The target is a PIN domain-containing protein from a Deltaproteobacteria bacterium.

Target sequence: MKIFFDTNVLIAAFIVRGTCSELFDHCLVEHKIYISQWVLDELYEKLVRKFCFPKAKVDQIVSFICKNTEMITYTPLSTPICRDSDDDHVLASAVSGNVDCLISGDEDLLVLKNFQGLPIIRPGDFWRFEKEKTGL

Starting nanobody, numbered sequentially along the chain: EVQLQASGGGLVQAGGSLRLSCAASRSTSIIFEMGWYRQAPGKQRELVASIFRTGSTEYPDSVKGRFAISRDNAENTVYLQMNSLKPEDTAVYYCNTWQLGGREFWGQGTQVTVSS

Predicted complex (target, then binder):
Amino acid sequence: MKIFFDTNVLIAAFIVRGTCSELFDHCLVEHKIYISQWVLDELYEKLVRKFCFPKAKVDQIVSFICKNTEMITYTPLSTPICRDSDDDHVLASAVSGNVDCLISGDEDLLVLKNFQGLPIIRPGDFWRFEKEKTGL
Amino acid sequence: EVQLQASGGGLVQAGGSLRLSCAASRSTSIIFEMGWYRQAPGKQRELVASIFRTGSTEYPDSVKGRFAISRDNAENTVYLQMNSLKPEDTAVYYCNTWQLGGREFWGQGTQVTVSS
Repeated sequence: MKIFFDTNVLIAAFIVRGTCSELFDHCLVEHKIYISQWVLDELYEKLVRKFCFPKAKVDQIVSFICKNTEMITYTPLSTPICRDSDDDHVLASAVSGNVDCLISGDEDLLVLKNFQGLPIIRPGDFWRFEKEKTGL
Repeated sequence: EVQLQASGGGLVQAGGSLRLSCAASRSTSIIFEMGWYRQAPGKQRELVASIFRTGSTEYPDSVKGRFAISRDNAENTVYLQMNSLKPEDTAVYYCNTWQLGGREFWGQGTQVTVSS
């Protein structure tokens, strides 16, 4: 499947071992991980500013993601959808990529449940979604 | 490799304004962060403003509310609007970038002189 990862899910995958790191590792092997330029830019900023990582560590994380994911070129949404306009960039990216799902922990995205045929799924709910879609 | 061209410095009276610009050479690398630093004679280089590709900004207290950084991502160009200038703002102003791969690049600098 084609799986779009939201920025915060990617960050969680690299900060601590847990649900997001296990999910990321699984999707690297069994699926195709998709991101956009917005996700990459936001990832860099948050690792530097919010988590105060050394630039060398940020470079390692971002380089690894760039090497192991597919970049989507996206068209902005025709109308504002989300309360936070930054979330509209994530939503537009996932829709433009014709991905099978968007994985997010953001309540502003999750409240949509499905947008234009795109399922929006919590990290913890992905395993049930995968079983229903593929029987894995 | 990125080359940085800074311009817009000069002599100005206290209370005046200047606008600096800095263009990065064309690069295939993503420039995630651009910034302005300054160095007065006998002092260490200090951060003046930084901006991420997302548009998020950072300022030290010494210039907050007086200086504004902005960025054109399509042109890899950063601007510094400096208002309410003081003699203590006198310095050489350098732009810099941080690129993926741990590569930091610096411009040649532009002199800003604020007379009392």

All structures and outcomes here are computed predictions, not measurements.

## Mutant 1

Problem: What happens when the starting nanobody takes I30H+F52D, in CDR1 and CDR2?

Solution: The pair is predicted to destabilize the complex severely, and no reliable pose emerges. Binder I30 only grazes the target, but F52 lies against target Y44, E45, V48 and R49. Aspartate removes that ring and brings negative charge near target E45, probably the greater harm.

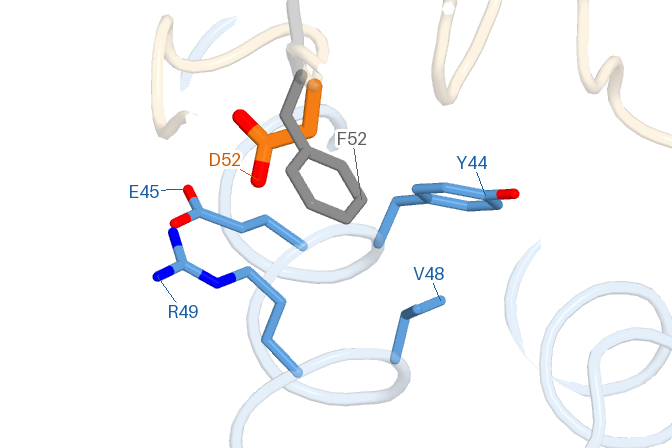
F52D laid onto the parent's pose by target Y44, E45, V48 and R49, with the old side chain gray, the new orange and the target blue. In every panel, a dashed line is a polar contact in that particular model; the description keeps to bonds found in a majority of the models.

## Mutant 2

Problem: How do the smaller side chains of T54S+L100V fare?

Solution: Strong destabilization is predicted, with no dependable pose. In the parent, T54 hydrogen-bonds to target E45 and rests against D41, while L100 in CDR3 covers target D59 and V62. Each change removes just one carbon, so a close fit may matter at either site or both.

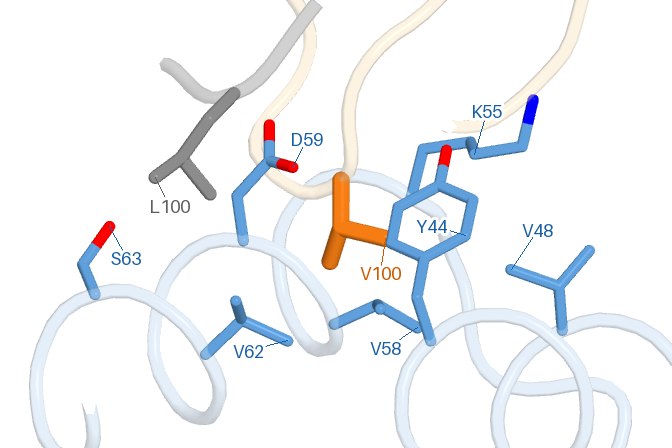
L100V on the parent's pose, near target D59, V62 and S63.

## Mutant 3

Problem: What does F52H+R53Y do in CDR2?

Solution: It is predicted to destabilize the complex greatly, leaving the pose uncertain. Histidine is more polar than the phenylalanine lying against target Y44 and V48, and tyrosine cannot replace the salt bridge from binder R53 to target D41. Either loss could be responsible.

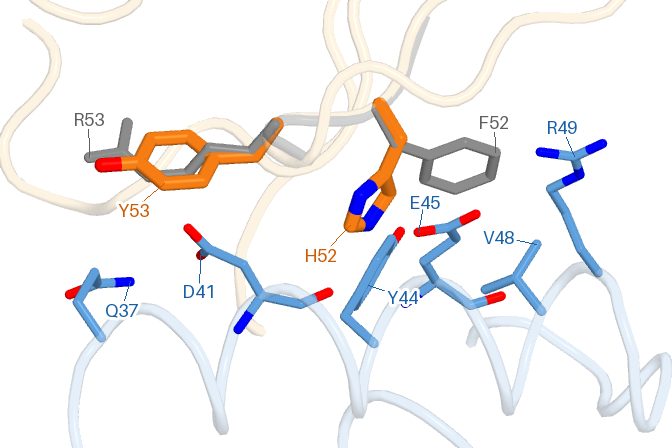
F52H+R53Y on the parent's pose, beside target D41, Y44, E45 and V48.

## Mutant 4

Problem: What follows from placing glycines in CDR1 and CDR2 with S29G+S56G?

Solution: This mutant is predicted to stabilize the complex and becomes the parent. Binder position 29 has no lasting target contact before or after. S56 hydrogen-bonds to target E45 and R49, which G56 merely brushes, but binder T54 gains packing against target W38. Glycine may let the loop settle differently, though neither change can be credited alone.

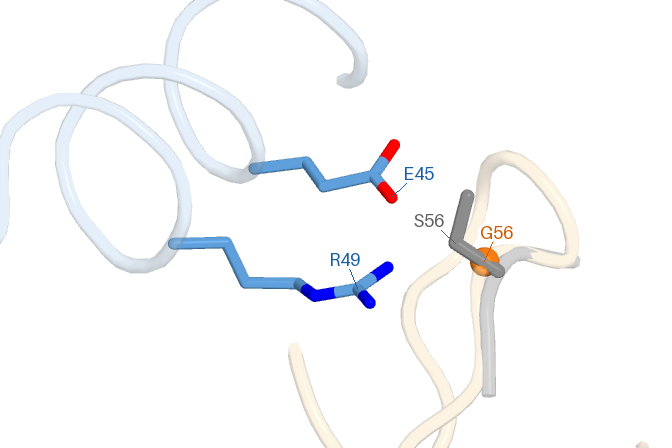
S56G beside target E45 and R49.

## Mutant 5

Problem: What is the effect of R103G in CDR3?

Solution: The change is predicted to stabilize the complex, so it is carried forward. Neither arginine nor glycine here touches the target consistently, and binder G102 even loses its backbone hydrogen bond to target D59. The contacts do not explain the gain.

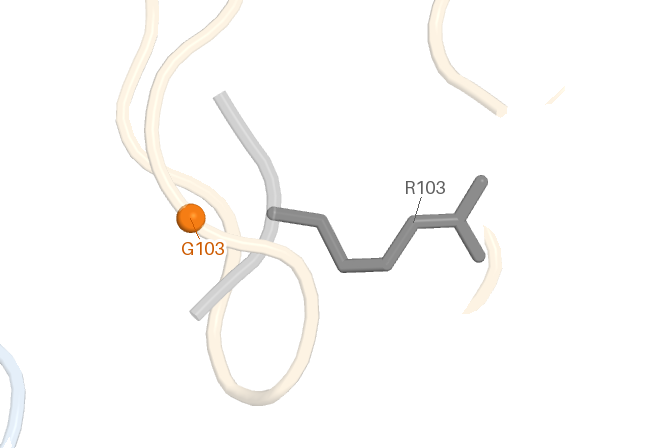
R103G, with no target residue close enough to be drawn.

## Mutant 6

Problem: How does the complex respond to R53S+W98D, in CDR2 and CDR3?

Solution: The prediction is heavy destabilization, without a trustworthy pose. Serine gives up the salt bridge from binder R53 to target D41, along with its packing on Q37. Aspartate might pair with target K55, but it lacks the broad ring that binder W98 lays against that lysine.

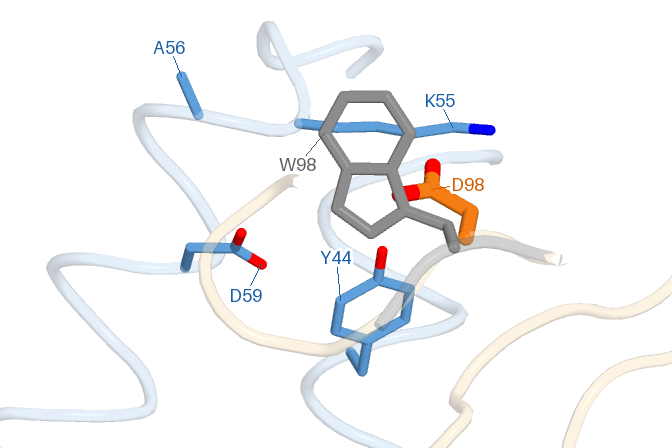
W98D on the parent's pose, near target Y44, K55 and D59.

## Mutant 7

Problem: What comes of adding acidic side chains to CDR3 with Q99E+G101E?

Solution: Together they are predicted to stabilize the complex, and both join the parent. Binder position 99 skims target D59 before and after. E101 keeps the glycine's backbone hydrogen bond to D59, and adds packing and a hydrogen bond with target S63 and a salt bridge with K67. That makes G101E the likelier contributor, although it is not tested alone.

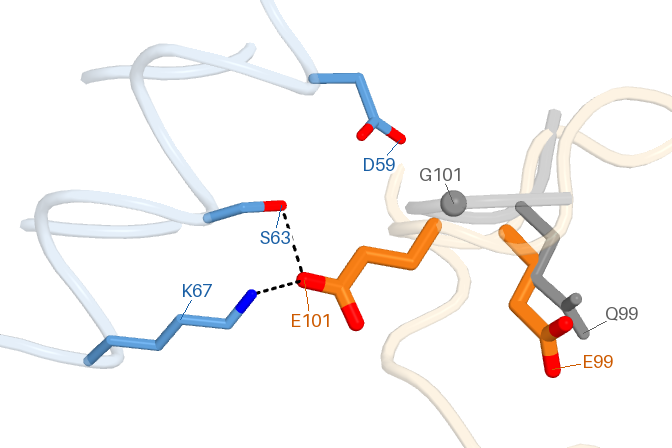
Q99E+G101E with target D59, S63 and K67.

## Mutant 8

Problem: How does CDR1 take the larger side chains of I30R+F32W?

Solution: They are predicted to destabilize the complex sharply. Binder R30 gains a hydrogen bond to target Q37 and a salt bridge with D41, while W32 hydrogen-bonds to target D59 but loses the phenylalanine's packing on D41. Elsewhere, binder E33 gains contact with target Y44, but R53, L100 and E101 stop packing on target Q37, V62 and S63, respectively. The added bulk may shift the whole fit, outweighing the new bonds.

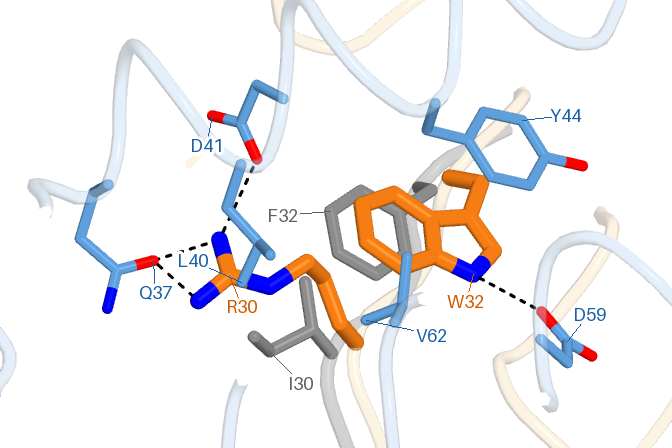
I30R+F32W among target Q37, L40, D41, Y44, D59 and V62.

## Mutant 9

Problem: Where does F52I+G56K in CDR2 leave the complex?

Solution: It is predicted to be much less stable. Binder I52 still meets target Y44, E45 and R49 but misses V48, and K56 rests on E45 without forming a salt bridge. Binder E33 picks up target Y44 and R49, yet T54 loses target E42 and T57 loses its backbone hydrogen bond to R49. CDR2 seems to sit less snugly.

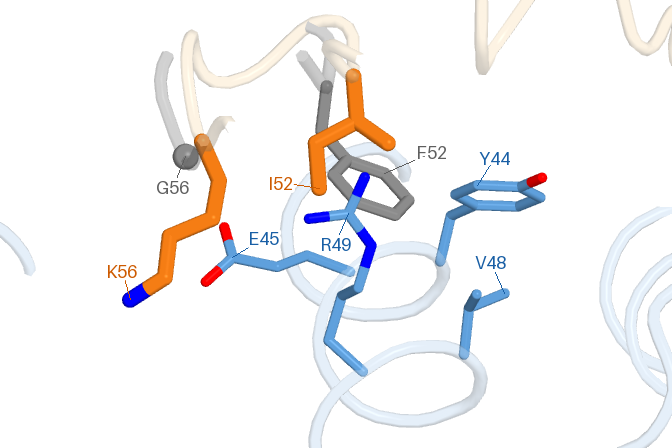
F52I+G56K beside target Y44, E45, V48 and R49.

## Mutant 10

Problem: What does exchanging one CDR3 aromatic for another, W98Y, do?

Solution: Predicted stability is essentially unchanged, and the parent keeps W98. Tyrosine lies against target K55 as tryptophan does, suggesting that either flat ring can support the lysine's long side chain.

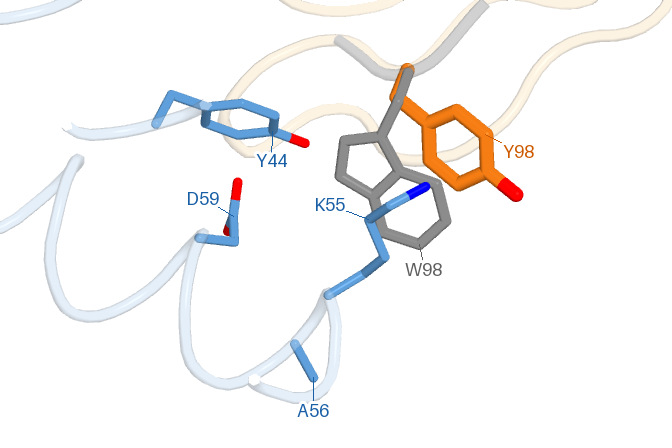
W98Y near target Y44, K55 and D59.

## Mutant 11

Problem: What results from bringing aromatics into CDR2 and CDR3 with R53Y+L100F?

Solution: A large destabilization is predicted, and the binder cannot be placed reliably. Tyrosine again forfeits the salt bridge to target D41. Phenylalanine may also fit poorly where binder L100 nestles against target D59, V62 and S63, but the two effects cannot be separated.

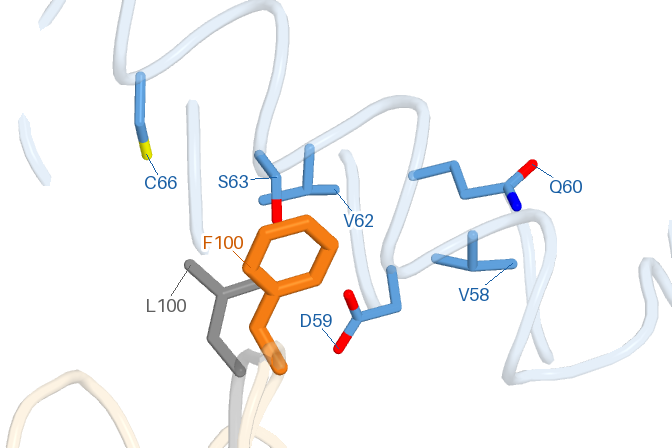
L100F on the parent's pose, by target D59, V62, S63 and C66.

## Mutant 12

Problem: How does T54N in CDR2 compare with the parent?

Solution: It is predicted to destabilize the complex. Asparagine keeps the hydrogen bond to target E45 but loses threonine's packing against target W38, D41 and E42. Since this change stands alone, it suggests that threonine's compact, branched shape matters beyond its hydrogen bond, which also fits the result with serine in mutant 2.

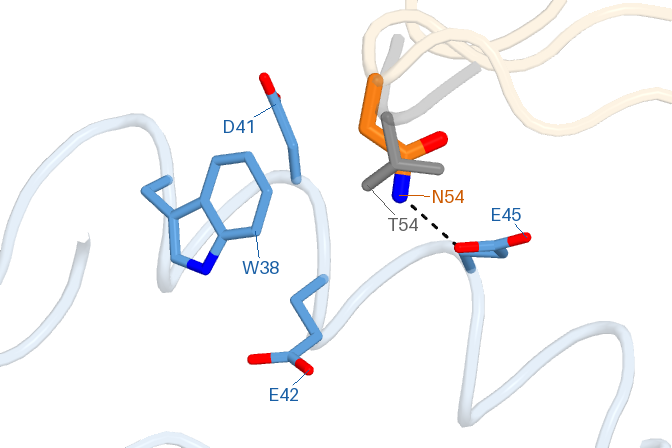
T54N with target W38, D41, E42 and E45.

## Mutant 13

Problem: What happens with E33K+F52L, in CDR1 and CDR2?

Solution: This pair is predicted to destabilize the complex badly, and no convincing pose is found. Binder E33 forms a salt bridge with target K55, so lysine would turn attraction into repulsion. Leucine stays hydrophobic but lacks the flat face that F52 offers target Y44 and V48.

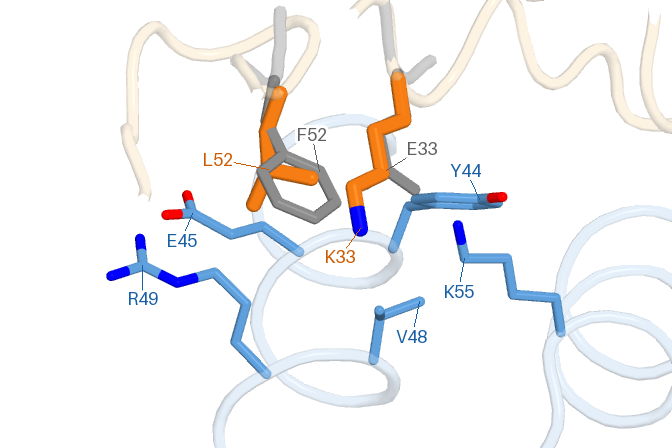
F52L+E33K on the parent's pose, near target Y44, V48, R49 and K55.

## Mutant 14

Problem: How does F32R+G56I, in the same two loops, fare?

Solution: Considerable destabilization is predicted. Binder R32 forms a salt bridge with target D41 and still touches Y44, but abandons the hydrophobic L40 and V62. I56 packs against target E45 and R49, while binder T57 loses its backbone bond to R49. Binder E33 and W98 gain hydrogen bonds, but R53 leaves target Q37 and E101 loses its salt bridge to target K67. The new contacts apparently cannot repay these losses.

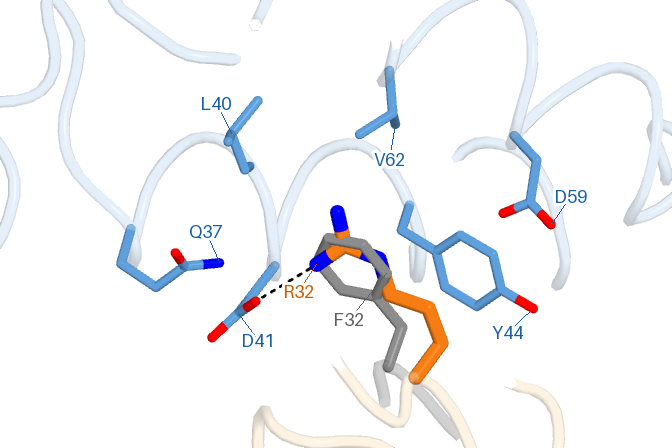
F32R among target L40, D41, Y44 and V62.

## Mutant 15

Problem: What does G56I do when paired instead with E33K, as E33K+G56I?

Solution: The combination is predicted to destabilize the complex strongly, with the pose unresolved. Binder K33 again sets positive charge against target K55, and isoleucine may crowd the turn where G56 passes target E45 and R49. Neither change is isolated.

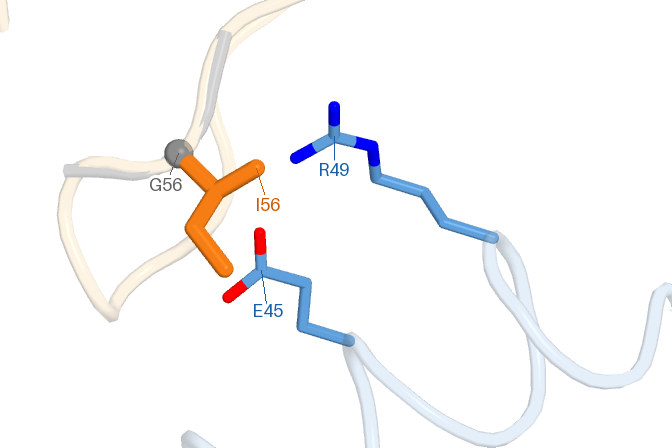
G56I on the parent's pose, beside target E45 and R49.

## What the target wants

The best design is mutant 7, which carries S29G+S56G+Q99E+G101E+R103G. It is predicted to form a far more stable complex than the starting nanobody, with a confidently modelled interface.

Final sequence: EVQLQASGGGLVQAGGSLRLSCAASRSTGIIFEMGWYRQAPGKQRELVASIFRTGGTEYPDSVKGRFAISRDNAENTVYLQMNSLKPEDTAVYYCNTWELEGGEFWGQGTQVTVSS

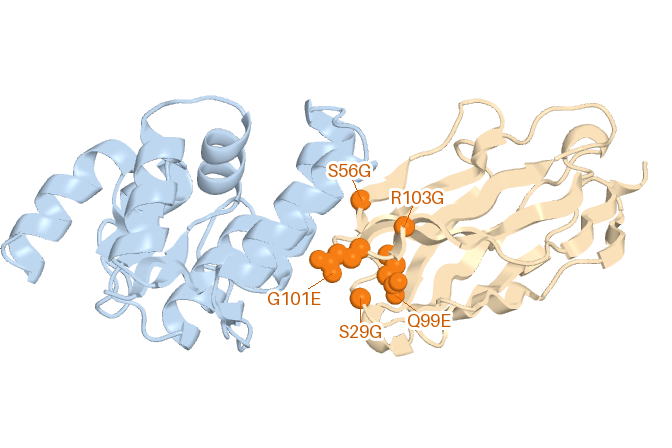
The whole final complex, with the target pale blue, the binder pale orange and side chains that differ from the start as orange spheres.

On this helical surface, the predictions favor closely fitted hydrophobic side chains: binder F32 against target L40, Y44 and V62, F52 against target Y44 and V48, and L100 against target V62. Binder position 98 takes either tryptophan or tyrosine against target K55.

Around these, they favor complementary charges, with binder E33 facing target K55, R53 facing D41, and E101 reaching K67 and S63. In CDR2, threonine at 54 both packs and hydrogen-bonds to target E45, and glycine at 56 accompanies a backbone bond from binder T57 to target R49. The retained G29, E99 and G103 have no clear contact role.

The predictions argue against reversing the charge at binder position 33, removing it at 53, replacing F32, F52, T54 or L100, and adding bulk at 56. Most of these warnings come from paired changes, so individual blame is uncertain. They also suggest avoiding new salt bridges that come at the cost of existing packing.